Scientist: The target is a bacterial GP-PDE domain-containing protein: MTRCTLFAHRGSKTLAPENTLSAFQAALDHGINWIETDVDILGDGTPIIMHDTALDRTTNHPGSYYDLTAEDLDDIDAGSWFSTDFAGEKVPTFAELIRFMNEHELNANIEIKSNEQGKKQTLTLIDNVIAELEHLDPARKVIVSSFNHVLLSIFKQRAPKLPVGCLYETVALYDDWKSMLELVGADYIHPEDSYLTKQRVDAFHAAGFGINAWTVDDPGRANQLANWGVDGVISNCPERLKGIAGAVSEK
The starting binder is this nanobody: EVQLVESGGGLVQPGGSLRLSCAASGFTFSRYDMGWFRQAPGQEREFVALISRYGRLKDYEDSAKGRFTISRDNAKNTVYLQMNSLKPEDTGVYFCAAEFQNFSRGADADYWGQGTQVTVSS

Computed backbone of the complex, before any changes:
């Protein structure tokens, strides 16, 4: 029986500003109960939902958030860049995301960003994300992912009960992927869709790993991946993919 | 038709052992995380143990650690719960559960069995 989970990439980011509670609500409004989102950390140790290492593209604030505090977020507009309908939208803290997930029965693939501030801040990010995840209702589901596989190895060592997925760009997916996934203790591989083949998918499954491919927006390609047995697709427009073979929806 | 059929329950003295089995059919077993929950009289269904689809991740509720072992045989479409050093507080109906992706500790699985009674009494 074919099953394929649909993940809303940074929420339903074509319908609302990426990585905001409105984008996550938009996914829920369209029957998509899994999001993918990005976590990094403020200067005061507060984990936040943000893809870039700077605020310029998705907020009204210039520059880095590495020296900001949670209080500084009150004055930052994360919605107006998308449209005036979202003026006043906030950058969520990770704690706010956890409360939203509990309240709305939302599940998440949480990407921990490869923090650029060095070892100390990277370890703080890991520890503070783990601490906030302790507040998640037992019924909520998470997958923790990262392009930084050393980070993931440390995360898995410190939170061995949480499933993790190694993110791979196609150009970085070398022949040692099985060894890397096993050393990390990964449950999933999250490969880039570009040039992903059925033979590669079969190899991942034969080695005992789940597969969530990114970023897949074409319904024909998504359907092909689902028929190959790919476990999930991460999409900018998952609401348009609900008709593919075995798509998992709320209803 | 999806079916999860538990067996191996029964009456046992404190300190005894039981091995529960859950035979699965009607879905691709190797793509599902599997788990056990129990329900004591007058209580809500509570998490006991889980095992991920290829067995790489196992988790237990605190009182079961060191006493219970979850395992699976994907060739036989079967999940097991070996229960050692049983205590009266382990008494309840034990349910097998299946979840497509990322089994949670909540009683929120895709498929449930009908349950098997475990009674630990002197």
């Amino acid at each position: 029986m074919t099953r394929c989970t649909l993940f809303a990439h940074r929420g339903s980011k074509t319908l609302a500003p990426e990585n905001t509670l409105s984008a996550f609500q938009a996914a829920l409004d369209h029957g998509i109960n899994w999001i993918e989102t990005d976590v990094d950390i403020l200067g005061d140790g507060t984990p936040i939902i943000m893809h870039d290492t700077a605020l310029d593209r998705t907020t009204n604030h210039p520059g880095s958030y590495y020296d900001l505090t949670a209080e500084d977020l009150d004055d930052i507009d994360a919605g107006s860049w998308f449209s005036t309908d979202f003026a006043g939208e906030k950058v969520p803290t990770f704690a706010e995301l956890i409360r939203f997930m509990n309240e709305h029965e939302l599940n998440a693939n949480i990407e921990i960003k490869s923090n650029e501030q060095g070892k100390k801040q990277t370890l703080t990010l890991i520890d503070n994300v783990i601490a906030e995840l302790e507040h998640l209702d037992p019924a909520r589901k998470v997958i923790v992912s990262s392009f930084n596989h050393v980070l993931l190895s440390i995360f898995k060592q410190r939170a061995p009960k949480l499933p993790v997925g190694c993110l791979y760009e196609t150009v970085a997916l070398y022949d040692d992927w099985k060894s890397m996934l096993e050393l990390v203790g990964a449950d999933y591989i999250h490969p880039e869709d570009s040039y992903l083949t059925k033979q590669r998918v079969d190899a991942f499954h034969a080695a005992g790993f789940g597969i969530n491919a990114w970023t897949v927006d074409d319904p024909g390609r998504a359907n092909q991946l689902a028929n190959w047995g790919v476990d999930g697709v991460i999409s900018n427009c998952p609401e348009r993919l609900k008709g593919i073979a075995g798509a998992v929806s709320e209803k | 038709e999806v079916q999860l059929v538990e067996s191996g329950g029964g009456l046992v003295q404190p300190g005894g052992s039981l091995r529960l089995s859950c035979a699965a059919s009607g879905f691709t077993f190797s793509r599902y995380d599997m788990g056990w929950f129990r329900q004591a009289p007058g209580q809500e269904r509570e998490f006991v143990a889980l095992i991920s689809r290829y067995g790489r991740l196992k988790d237990y509720e605190d009182s079961a650690k060191g006493r219970f072992t979850i395992s699976r045989d994907n060739a036989k479409n079967t999940v097991y719960l070996q229960m050692n050093s049983l205590k009266p507080e382990d008494t309840g109906v034990y349910f097998c559960a299946a979840e497509f992706q990322n089994f949670s500790r909540g009683a929120d699985a895709d498929y449930w069995g009908q349950g098997t009674q475990v009674t630990v009494s002197s």
Where do they meet?

Colleague: All structures and binding effects here are computed rather than measured. Numbering is sequential along each chain. CDR1 meets target R3 and D231, CDR2 lies by target K161, P163 and F209, and CDR3 reaches target W34, Y188 and the stretch from P138 to V142. This design is our first reference.

Scientist: Is Y54F with D110G likely to harm binding?

Colleague: Yes, likely harmful. Binder Y54 rests on target G208 and F209, while binder D110 forms a salt bridge with target R3. The candidate cannot be placed reliably, but glycine's missing charge is a plausible cost.

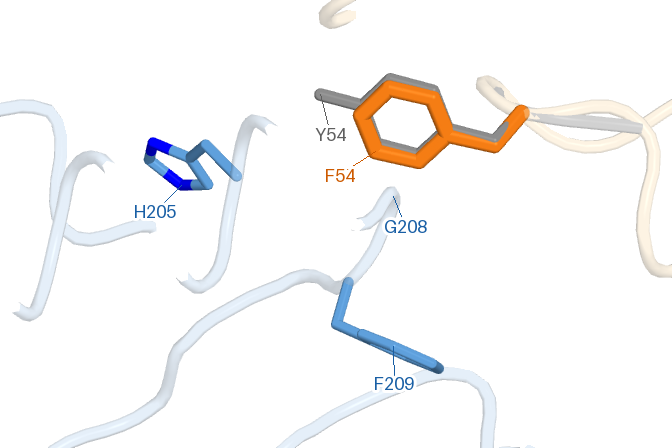
Y54F near target H205, G208 and F209, with the old side chain gray, the new one orange and target residues blue. Only one of the repeated predictions is pictured each time, with dashes for its possible hydrogen bonds; some don't hold up in repeat predictions, and the text doesn't count them.

Scientist: Does Y54R with D110E weaken or strengthen the grip?

Colleague: It is predicted to weaken it. Glutamate keeps the charge for target R3 but is longer, and arginine removes the ring beside target F209. Without a dependable pose, either could be responsible.

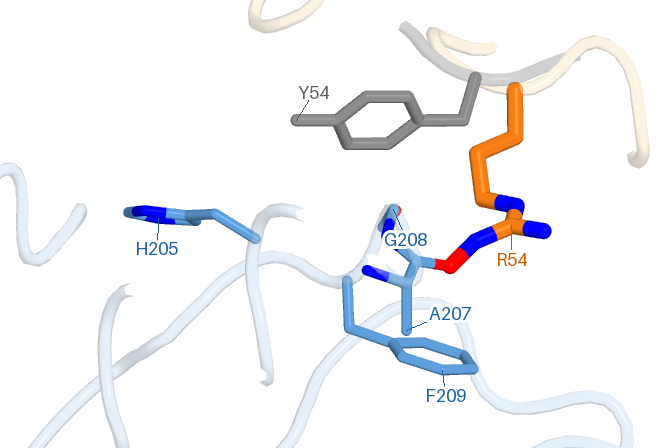
Y54R beside target A207, G208 and F209.

Scientist: How would binding shift with N102E and S104M?

Colleague: It would likely weaken. Binder N102 hydrogen-bonds to the target backbone at V142, and binder S104 at P138 and A139. The new contacts are uncertain, but neither new side chain normally donates such bonds.

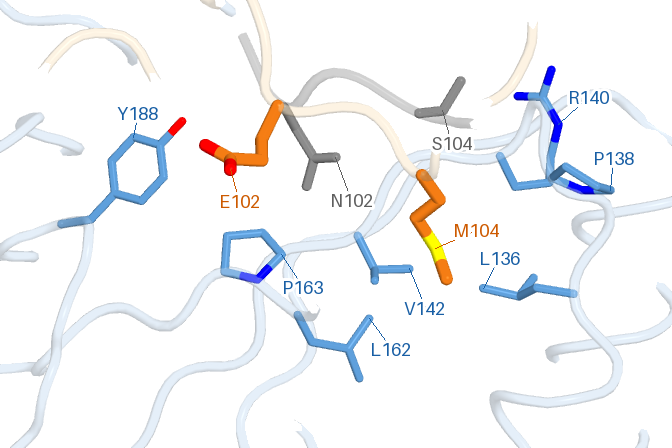
N102E and S104M near target P138, V142 and P163.

Scientist: Are D59E and S104F likely to hurt?

Colleague: Yes, probably. Binder D59 pairs with target K161, and the small S104 tucks against target A139. A longer acid or a bulky ring may fit poorly, though the modelled placement is too unsure to tell.

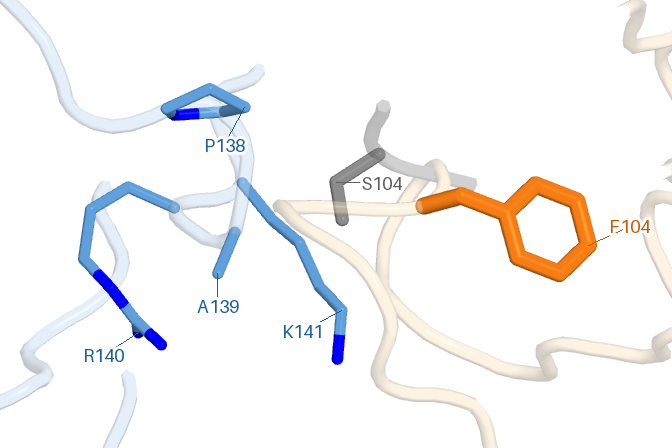
S104F laid onto the reference pose, by target P138, A139 and K141.

Scientist: Do D59G and E99D loosen or tighten the hold?

Colleague: They are expected to loosen it. The original acids pair with target K161 and K141, respectively. No clear pose emerges, but glycine has no charge and aspartate may fall short.

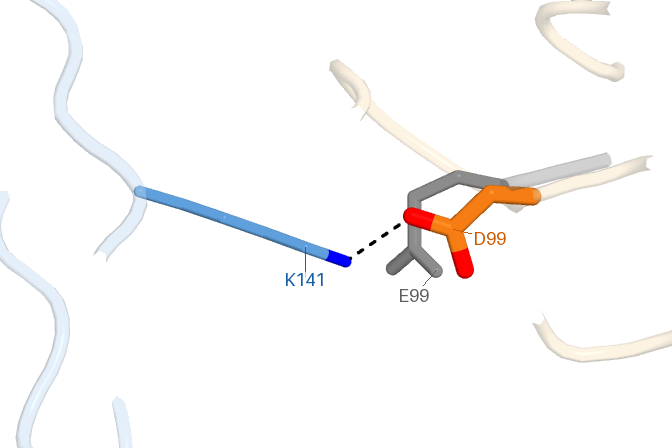
E99D beside target K141.

Scientist: What happens with S52M and G106A?

Colleague: Binding likely weakens. Binder S52 only grazes target D187, while binder G106 bonds backbone to backbone with target P138. Added bulk or reduced flexibility might interfere, although the new arrangement is unresolved.

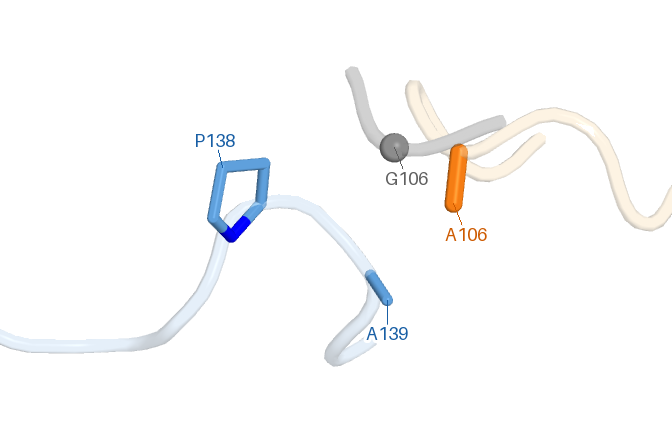
G106A beside target P138 and A139.

Scientist: Is R53N with L57D likely to be harmful?

Colleague: Yes, likely so. Asparagine cannot keep binder R53's salt bridge to target D231, and aspartate puts charge where binder L57 lies against target K161 and P163. Lacking a trustworthy pose, both explanations stay tentative.

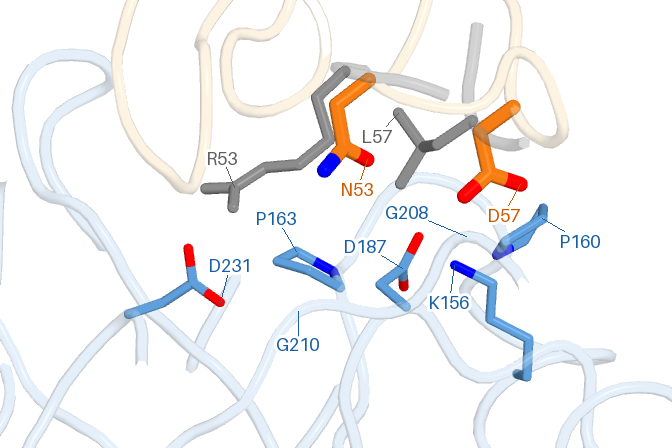
L57D and R53N among target K156, P163, D187 and D231.

Scientist: Do Y32F and R105N weaken or strengthen the grip?

Colleague: The prediction is weaker, with uncertain geometry. Binder Y32 hydrogen-bonds to target R3, which phenylalanine's ring cannot reproduce. Binder R105 leans on target P138, where asparagine may cover less surface.

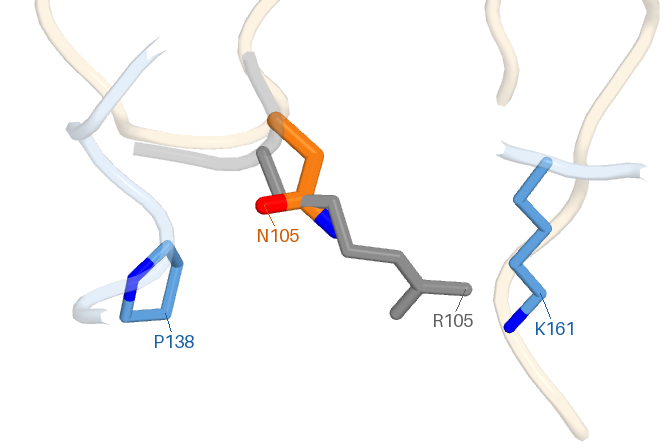
R105N near target P138 and K161.

Scientist: How would binding respond to L57Y and N102Y?

Colleague: It would probably weaken. Binder L57 sits against target K161 and P163, and binder N102 against target W34 and K141. Rings might crowd either spot, but no reliable structure shows it. The starting design remains the reference.

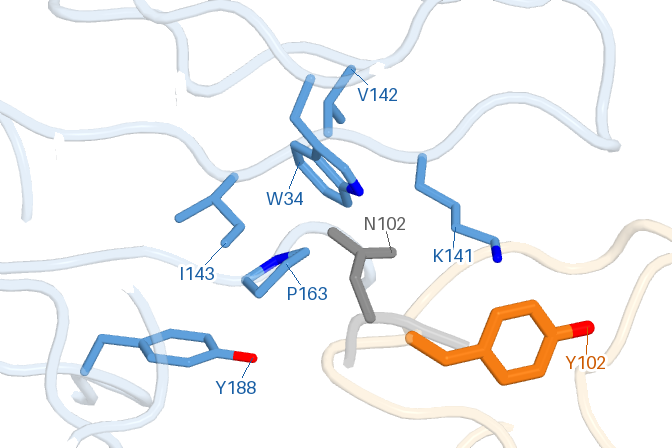
N102Y among target W34, K141, I143 and Y188.

Scientist: Is L57T with Q101L likely to harm binding?

Colleague: No, likely very beneficial, and this candidate becomes the reference. Binder T57 keeps its packing and adds hydrogen bonds to target K156 and D187. Binder L101 trades glutamine's bonds with target T5 and N212 for packing against T5, W34 and I143, while still touching Y188 and bonding to it through the backbone. That largely nonpolar patch plausibly prefers leucine, though the replacements share the credit. Binder S52 also gains a bond to target D187, while binder D59 loses its salt bridge.

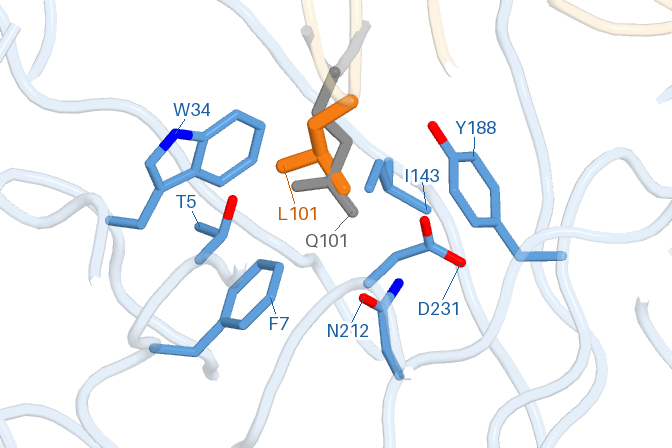
Q101L among target T5, W34, I143 and Y188.

Scientist: Do S104T and D108N loosen or tighten the hold?

Colleague: They are predicted to loosen it greatly. Binder S104 now nestles against target A139 and K141, while binder D108 just brushes target A139 and K251. Threonine's branch may crowd the loop, but the candidate has no settled pose.

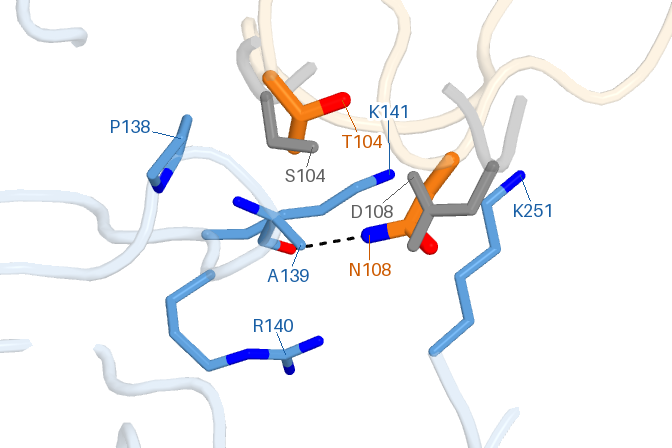
S104T and D108N near target A139, K141 and K251.

Scientist: How would binding shift with L101M and N102V?

Colleague: It would probably strengthen, and both carry forward. Flexible binder M101 reaches target F7 and D231 alongside T5, W34 and Y188. Binder V102 gives up the bond to target V142 but adds contact with I143 and P163. Together they seem to fill the nonpolar patch better.

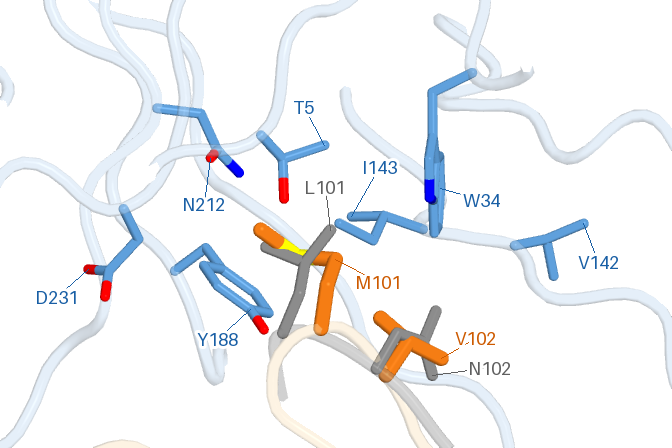
L101M and N102V among target T5, W34, I143 and Y188.

Scientist: Are Y32E and D108Q likely to hurt?

Colleague: Yes, likely severely. Binder E32 loses tyrosine's hydrogen bond and hardly reaches target R3, despite their opposite charges. Binder D108 pairs with target K251 in this reference, whereas Q108 merely rests on target P138. Binder S104 also loses its bond to target A139. Any of these losses could contribute.

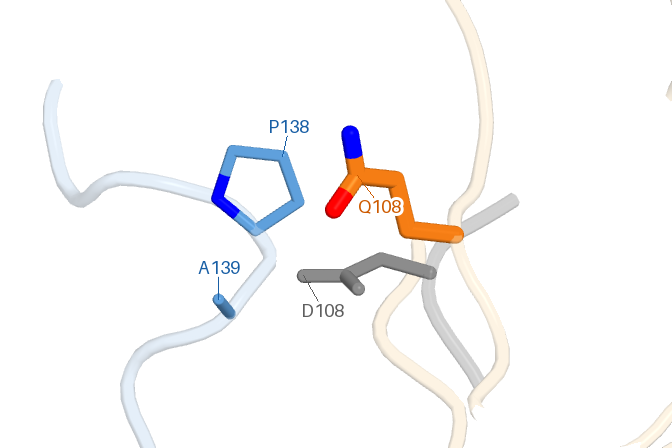
D108Q near target P138 and A139, with the old binder laid onto the new pose.

Scientist: Do R53H and D108N weaken or strengthen the grip?

Colleague: They are predicted to strengthen it, giving a new reference. Salt bridges to target D231 and K251 disappear, but binder H53 lies against target D187 and Y188 and hydrogen-bonds to the backbone of D187 and G210. Binder R105 also gains a bond to target K161's backbone. Binder N108 makes little contact, so histidine's fit is a plausible explanation, though it is never tested alone.

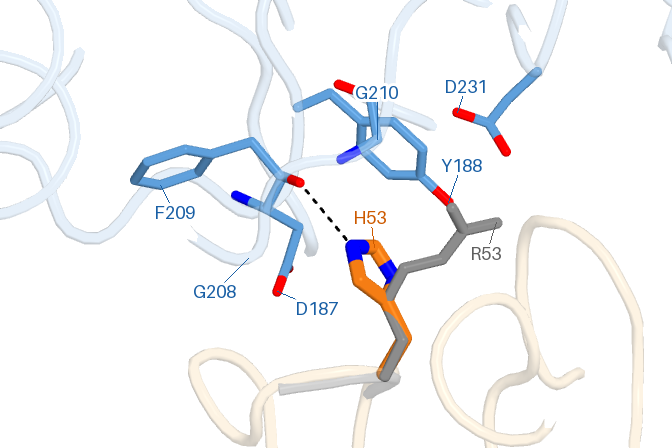
R53H among target D187, Y188, G210 and D231.

Scientist: What happens with E99R and G106N?

Colleague: Binding likely weakens sharply. Binder E99 pairs with target K141, which arginine should repel, and asparagine may disturb the backbone bond to target P138. With the placement unclear, both are inferences.

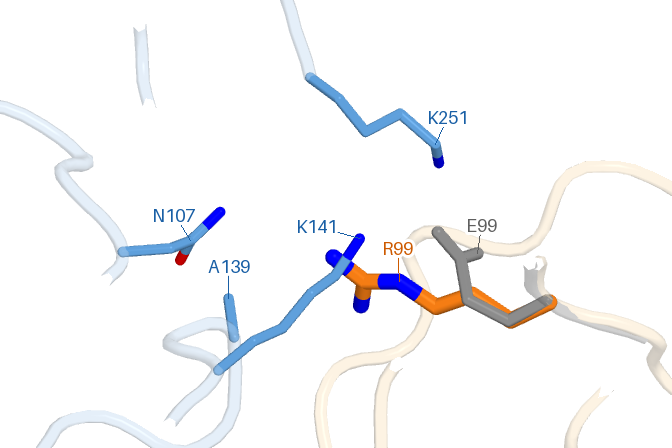
E99R laid onto the reference pose, near target A139, K141 and K251.

Scientist: Is S52R with T57D likely to harm binding?

Colleague: Yes, likely harmful. Binder R52 bonds to target K161's backbone and binder D57 pairs with target K156, but both positions lose their hydrogen bonds to target D187. The new aspartate also sits near that acid, so repulsion may add to the cost.

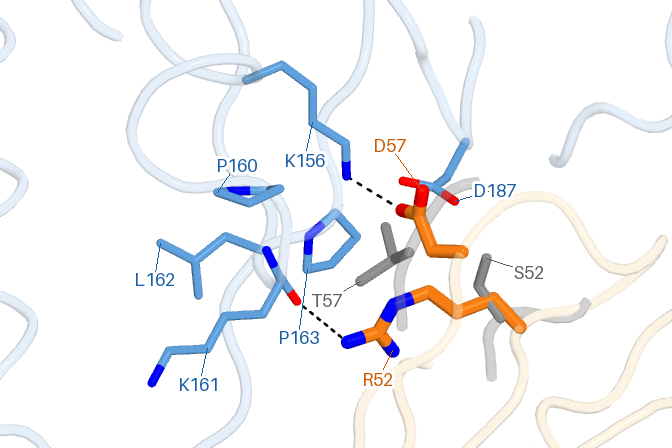
T57D and S52R among target K156, K161, P163 and D187.

Scientist: Which design comes out best?

Colleague: The one carrying R53H, L57T, Q101M, N102V and D108N, predicted to bind far better than the start, with a confidently modelled interface: EVQLVESGGGLVQPGGSLRLSCAASGFTFSRYDMGWFRQAPGQEREFVALISHYGRTKDYEDSAKGRFTISRDNAKNTVYLQMNSLKPEDTGVYFCAAEFMVFSRGANADYWGQGTQVTVSS

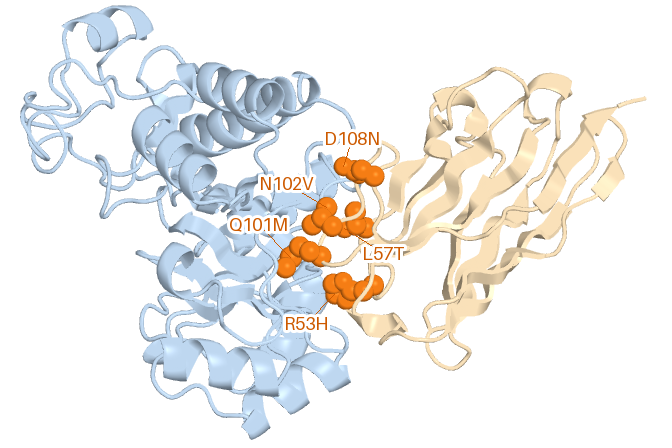
The final complex, with the target pale blue, the binder pale orange and changed side chains as orange spheres.

Scientist: What does this target want from a binder?

Colleague: The predictions favor nonpolar side chains at binder 101 and 102, such as methionine and valine, against the target's W34, I143 and Y188 patch. Around target D187, they favor compact, neutral hydrogen-bonding groups: binder S52, H53 and T57. The best design also keeps binder Y32 and D110 at target R3, binder R31 at target D231, and binder E99 at target K141.

They disfavor candidates that enlarge binder S104 or G106, put aspartate at 57, or alter Y32, Y54, D59, E99 or D110. Because the replacements come in pairs, each single-position preference remains an inference.